# Reshaping a minibinder against a Nonomuraea resolvase HTH protein

The target was a resolvase HTH domain-containing protein from Nonomuraea, possibly one domain of a larger chain.

Target sequence: MSDQTGEPLTPQEIDAFLKRYAAGDPVGEIAADFDVSVTTIVRYANARKVRRPSGAARRSRSKTLTDEQMEELRAAYPDPNRKPAEIARALGIPVETLARIASNEGLRRPK

Starting minibinder, 63 residues: MSKMTRDEFFDIAEDLIEEYPGDKDAALKAIEEIKADFENDDDDLKEALEEYIDIVYEELEDQ

Predicted complex (target, then binder):
């Protein structure tokens, strides 16, 4: 993989930006500092199994709904008259968390 | 290349949303590029990620 000019990334550069990635630095800042795309950083991180500190917390937060809230989500999410943002607000969670929970539960928006 | 799991994709997508507050184009561009590089022949995964992105985009548009 190469930087903006097509020149190969050195092993030292890759090690450096993955160390910042693992430390939890904003990926956009890493990309700008090394003049590479966010996608390049994530591609290398995935290939080398480098994880960010935030991941476990995000997965834990996606499991916080009560059984009653899950029933509400299961009824509301497939309803074409309910907007995802309104459902998320009603449940007290960010909309991206709603979309993640729905995906993990096999729920789909109506076409 | 190792297959990224759905939860691994959501972890990085949520990080990007937090890193670009109020700049929906930057966050969505990065998320879409990762999806395109990550997704494969799994049609169910592809649909789930498209739906996730549509929902996130709709929320950012309302801000």
């Amino acid at each position: 993989m190469s930087d903006q000019t097509g020149e190969p990334l050195t092993p030292q550069e890759i090690d450096a930006f993955l160390k910042r990635y693992a430390a939890g630095d904003p990926v956009g800042e890493i990309a700008a500092d090394f003049d590479v795309s966010v996608t390049t950083i994530v591609r290398y991180a995935n290939a080398r199994k480098v994880r960010r500190p935030s991941g476990a917390a995000r997965r834990s937060r996606s499991k916080t709904l009560t059984d009653e809230q899950m029933e509400e989500l299961r009824a509301a999410y497939p309803d074409p008259n309910r907007k995802p943002a309104e459902i998320a607000r009603a449940l007290g969670i960010p909309v991206e968390t709603l979309a993640r929970i729905a995906s993990n539960e096999g729920l789909r928006r109506p076409k | 290349m190792s297959k990224m799991t759905r939860d691994e994709f959501f972890d990085i997508a949520e990080d990007l949303i937090e890193e670009y507050p109020g700049d929906k184009d930057a966050a969505l561009k990065a998320i879409e590029e990762i999806k395109a590089d990550f997704e494969n022949d799994d049609d169910d995964l592809k649909e789930a990620l498209e739906e996730y992105i549509d929902i996130v985009y709709e929320e950012l548009e309302d801000q």

All structures and binding effects described here came from computational prediction, not from experiments at the bench.

The starting design lay with its three helices across two regions of the target. Helix 1 presented an acidic stripe (D7, D11, E14, D15, E18 and E19) to target arginines R52, R58, R59 and R100. Helix 2 rested on target V38, T39, V42 and R43, while helix 3 covered a more hydrophobic patch around target Y77, P84, V95 and A99.

Each mutant was made from, and compared with, the best design so far, called the parent. Residues belong to the binder unless marked as the target's.

## 1. E14→I/E58→Y

E14→I/E58→Y was a far poorer predicted binder. E14 had formed salt bridges with target R58 and R100, whereas E58 had no steady partner. The mutant could not be placed reliably, so the lost charge at position 14 is only a suspect.

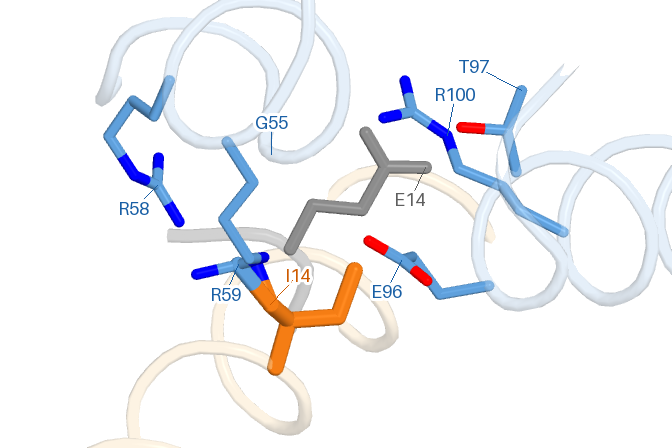
E14→I, with the old side chain gray, the new one orange, and target residues including R58, E96 and R100 blue. These views use one predicted model apiece and draw its polar contacts as dashes; the text counts only contacts that most of the models share.

## 2. D37→S/E59→Y

D37→S/E59→Y made a better predicted binder, which became the parent. S37 traded a salt bridge with target R43 for a backbone hydrogen bond, and neighboring F38 gained contact with that arginine. On helix 3, E59 had touched only target V95, but Y59 also reached target A85. A ring plausibly suits that nonpolar surface, though either swap could have supplied the gain.

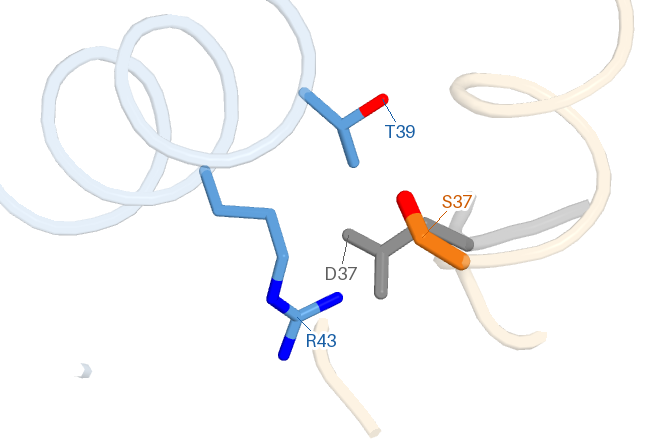
D37→S beside target T39 and R43.

## 3. D7→P/E18→F

With D7→P/E18→F, the design was a much poorer predicted binder. The swaps removed helix 1's acids paired with target R100 and R58, respectively, and no trustworthy pose emerged. Proline, which lacks a backbone amide hydrogen, may also have disturbed the helix.

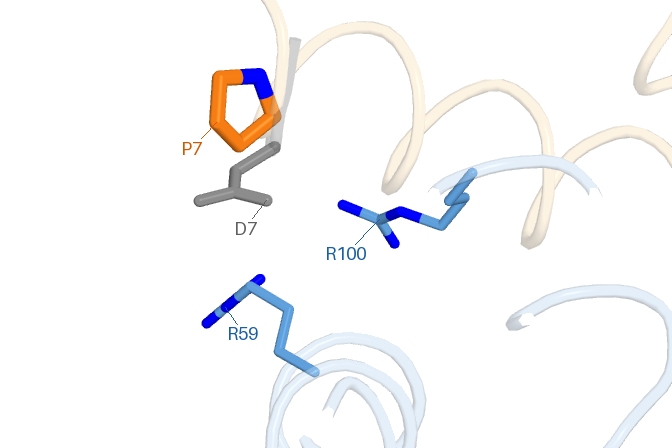
D7→P near target R59 and R100.

## 4. M1→S/I34→V

M1→S/I34→V was a comparable predicted binder, and the parent stayed. Terminal M1 had only grazed target R43, and S1 had no lasting contact. On helix 2, valine still met target V42, suggesting that isoleucine's extra carbon was dispensable.

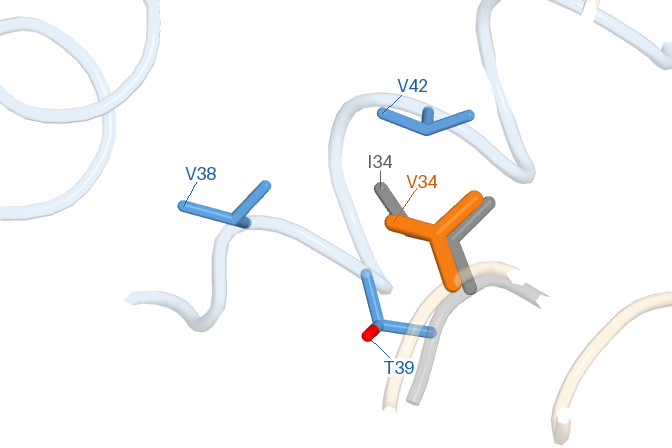
I34→V with target V38, T39 and V42.

## 5. E19→S

The single swap E19→S gave a far poorer predicted binder. E19 had rested against target P26 and V27, hydrogen-bonded to the latter's backbone and paired with target R52. Serine merely brushed this site, probably because it lacks both the reach and the charge to anchor this end of helix 1.

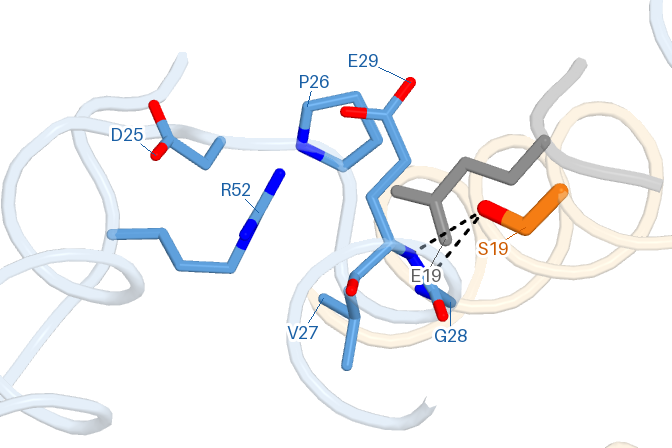
E19→S among target P26, V27, G28 and R52.

## 6. I55→V/V56→M

I55→V/V56→M, both on helix 3, yielded a better predicted binder and were carried forward. V55 retained target Y77, P84 and A99 and added target R109. Where V56 had touched only target E96, the longer, flexible methionine also reached target V95 and A99. The pair seemingly fitted the hydrophobic patch more fully, although R6 lost its hydrogen bonds to target S103.

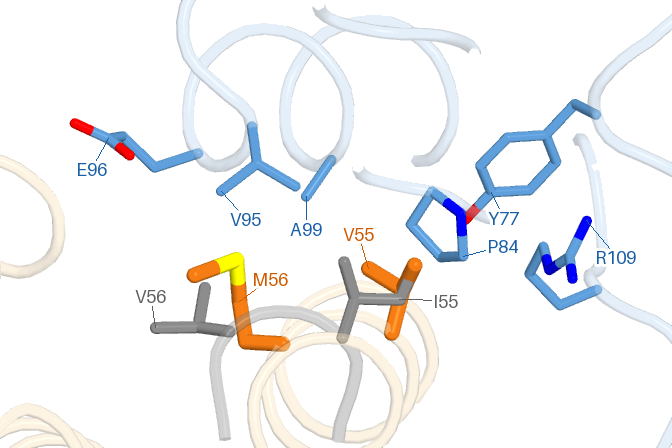
I55→V/V56→M with target Y77, P84, V95, E96, A99 and R109.

## 7. E19→P/S37→D

Combining E19→P/S37→D produced a far poorer predicted binder. D37 recovered its salt bridge with target R43, but P19 lost the links to target P26, V27 and R52. Given mutant 5, losing the carboxylate at 19 was the likelier cause.

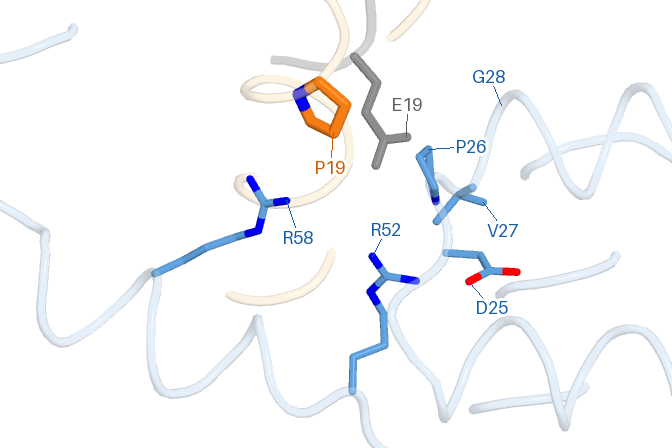
E19→P near target P26, V27, R52 and R58.

## 8. E18→Y/M56→F

E18→Y/M56→F was a much poorer predicted binder. E18 had paired with target R58, and M56 had lain along target V95, E96 and A99. Lost charge or a rigid ring crowding that patch could be responsible, but there was no dependable structure to inspect.

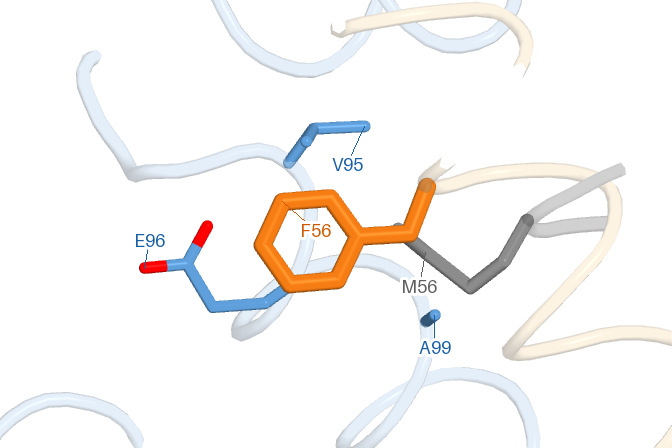
M56→F beside target V95, E96 and A99.

## 9. R6→K/E19→D

R6→K/E19→D was neither a better nor a poorer predicted binder, and was not kept. K6 preserved the hydrogen bond to target N104, while D19 held both the backbone of target V27 and the salt bridge with target R52. Alongside the serine and proline results, this suggests that the carboxylate mattered more than side-chain length.

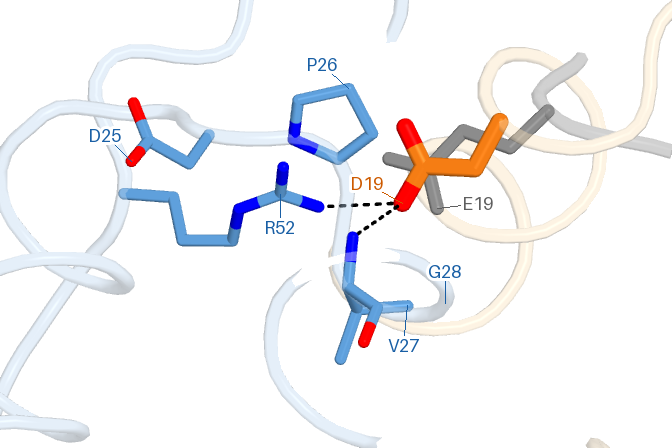
E19→D with target P26, V27 and R52.

## 10. D11→N/Y59→H

D11→N/Y59→H left the design a far poorer predicted binder. D11 had formed salt bridges with target R59 and R100, but neutral asparagine only touched and hydrogen-bonded to the former. The smaller H59 kept target V95 and lost target A85. Both losses may have counted, as may the broken salt bridges from D7 to target R100 and from E14 to target R58.

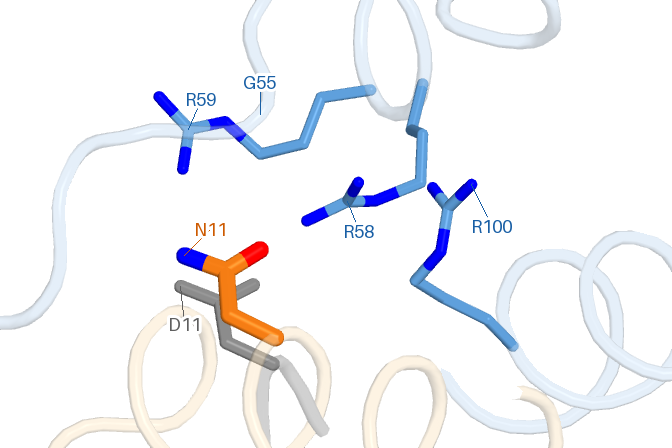
D11→N among target G55, R58, R59 and R100.

## 11. S2→N

S2→N gave an essentially unchanged predicted binder and was set aside. A glancing contact with target N46 gave way to packing against target A47, hinting that this loop position contributed little.

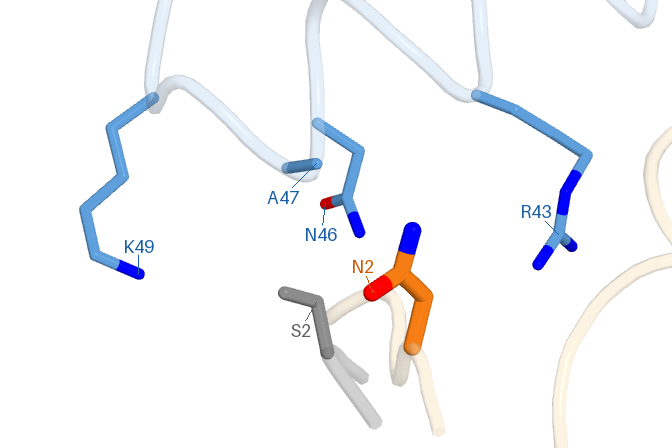
S2→N near target N46 and A47.

## 12. E58→F

After E58→F, the design was a poorer predicted binder. In this parent, E58 on helix 3 touched target P84 and formed a salt bridge with target R109. Phenylalanine held neither, and V55 lost target Y77 and R109. This edge of the hydrophobic patch apparently preferred an acid.

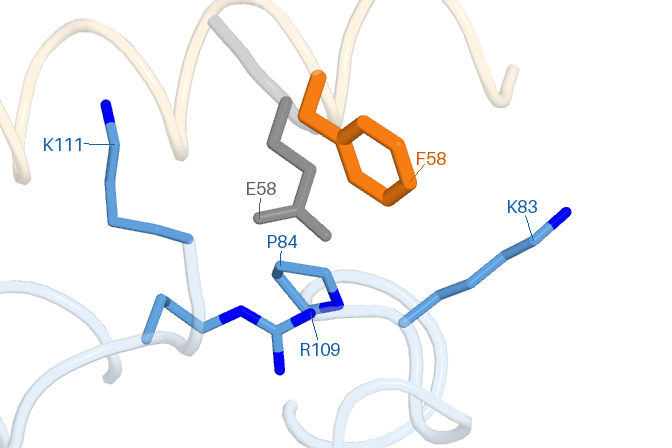
E58→F with target K83, P84, R109 and K111.

## 13. A48→S/E58→Y

A48→S/E58→Y also made a poorer predicted binder. Y58 touched target P84 but could not replace the salt bridge, consistent with mutant 12. S48 largely lost alanine's packing and backbone hydrogen bond with target S103, so both swaps may have cost something.

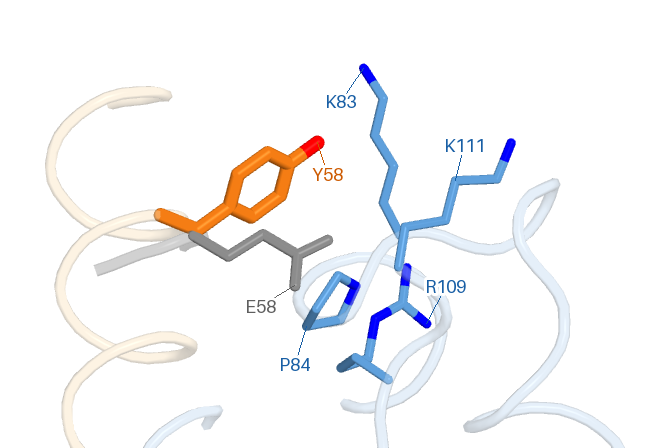
E58→Y beside target P84 and R109.

## 14. D11→Y/F38→H

The D11→Y/F38→H mutant was a far poorer predicted binder. A bulky ring replaced the acid facing target R59 and R100, and a more polar one replaced the loop phenylalanine lying on target V42, R43 and N46. The modelled complex was too uncertain to reveal new contacts.

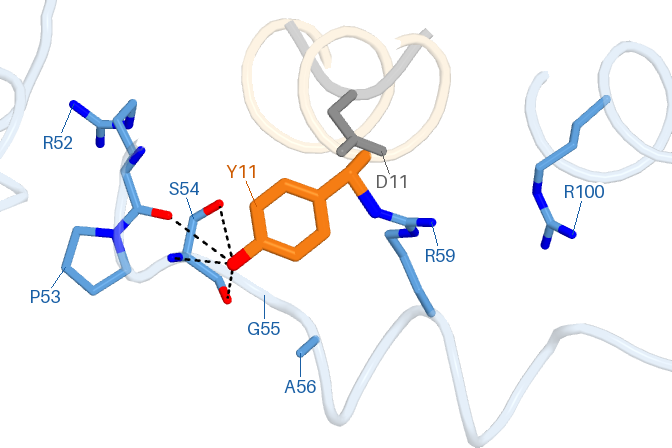
D11→Y near target G55, R59 and R100.

## 15. E14→A

On its own, E14→A made a much poorer predicted binder. Alanine still touched target R58 and E96, but the salt bridges to target R58, R61 and R100 vanished. Packing alone apparently could not stand in for charge here, which also fits mutant 1.

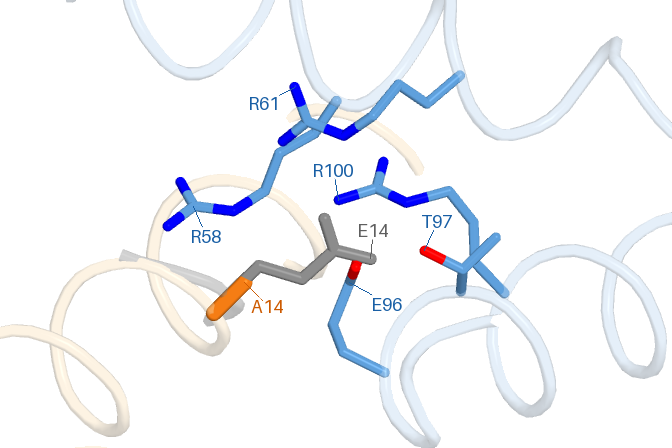
E14→A among target R58, R61, E96 and R100.

## 16. Y52→F

Y52→F was a better predicted binder and became the parent. Without its hydroxyl, this helix 3 ring kept target A99 and R100 and gained target E96. On helix 1, F10 reached target N104 and E14 hydrogen-bonded to target T97. Removing a polar group may have let both helices settle more snugly.

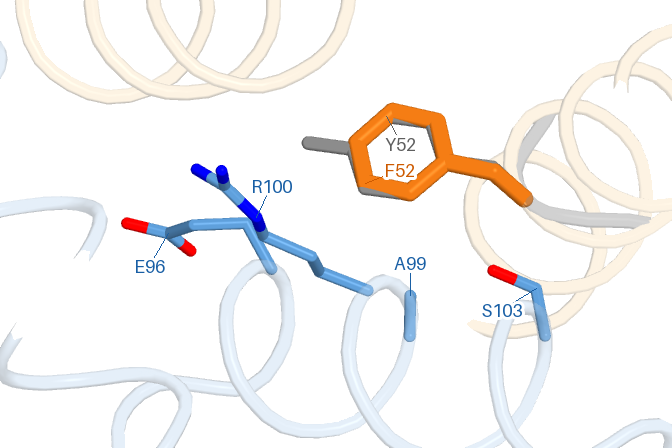
Y52→F with target E96, A99, R100 and S103.

## 17. R6→K

R6→K alone gave a roughly equivalent predicted binder, so the parent stood. Arginine's hydrogen bond to target N104 dwindled to a faint contact, suggesting that it was not essential.

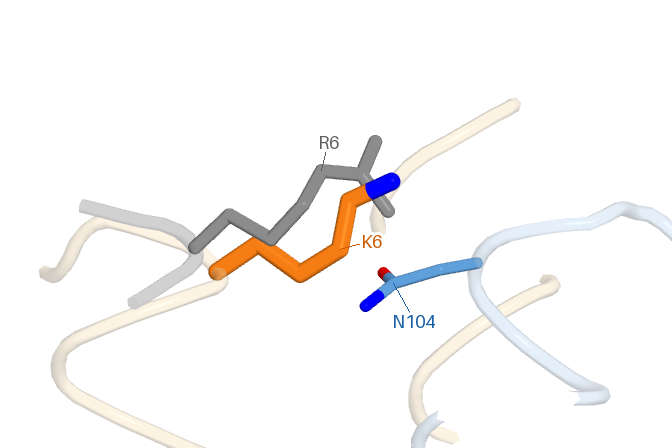
R6→K beside target N104.

## The final design

Mutant 16 was the best overall and a far better predicted binder than the start, with a confidently modelled interface. It carried D37→S/Y52→F/I55→V/V56→M/E59→Y.

Final sequence: MSKMTRDEFFDIAEDLIEEYPGDKDAALKAIEEIKASFENDDDDLKEALEEFIDVMYEYLEDQ

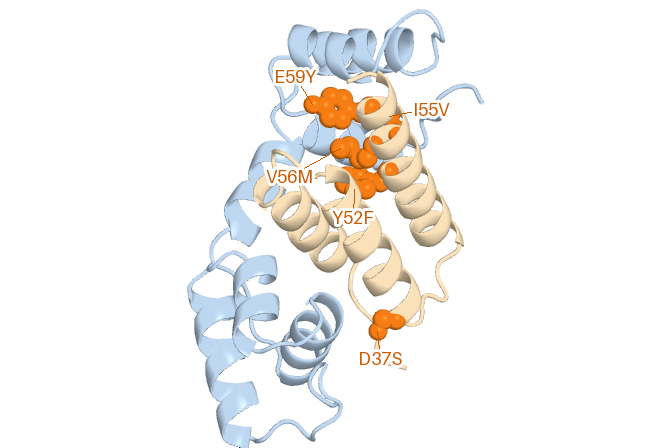
The whole final complex, with the target pale blue, the binder pale orange and side chains differing from the start as orange spheres.

## What this target wants

The predictions favored an acidic helix 1 facing the target's arginines. The evidence was clearest for E14 and for a carboxylate at 19, where aspartate also served. Support for D7, D11 and E18 came only from paired swaps.

On helix 3, they favored nonpolar and aromatic side chains over target Y77, P84, A85, V95 and A99, with E58 pairing with target R109 at the edge. F52 helped alone, whereas V55, M56 and Y59 arrived in double swaps. I34 and F38 covered target V42, and positions 1, 2, 6 and 34 tolerated the swaps tried.

The predictions argued against neutralizing the acidic stripe, whether with small, bulky or proline residues, and against exchanging the acid at 58 for an aromatic ring.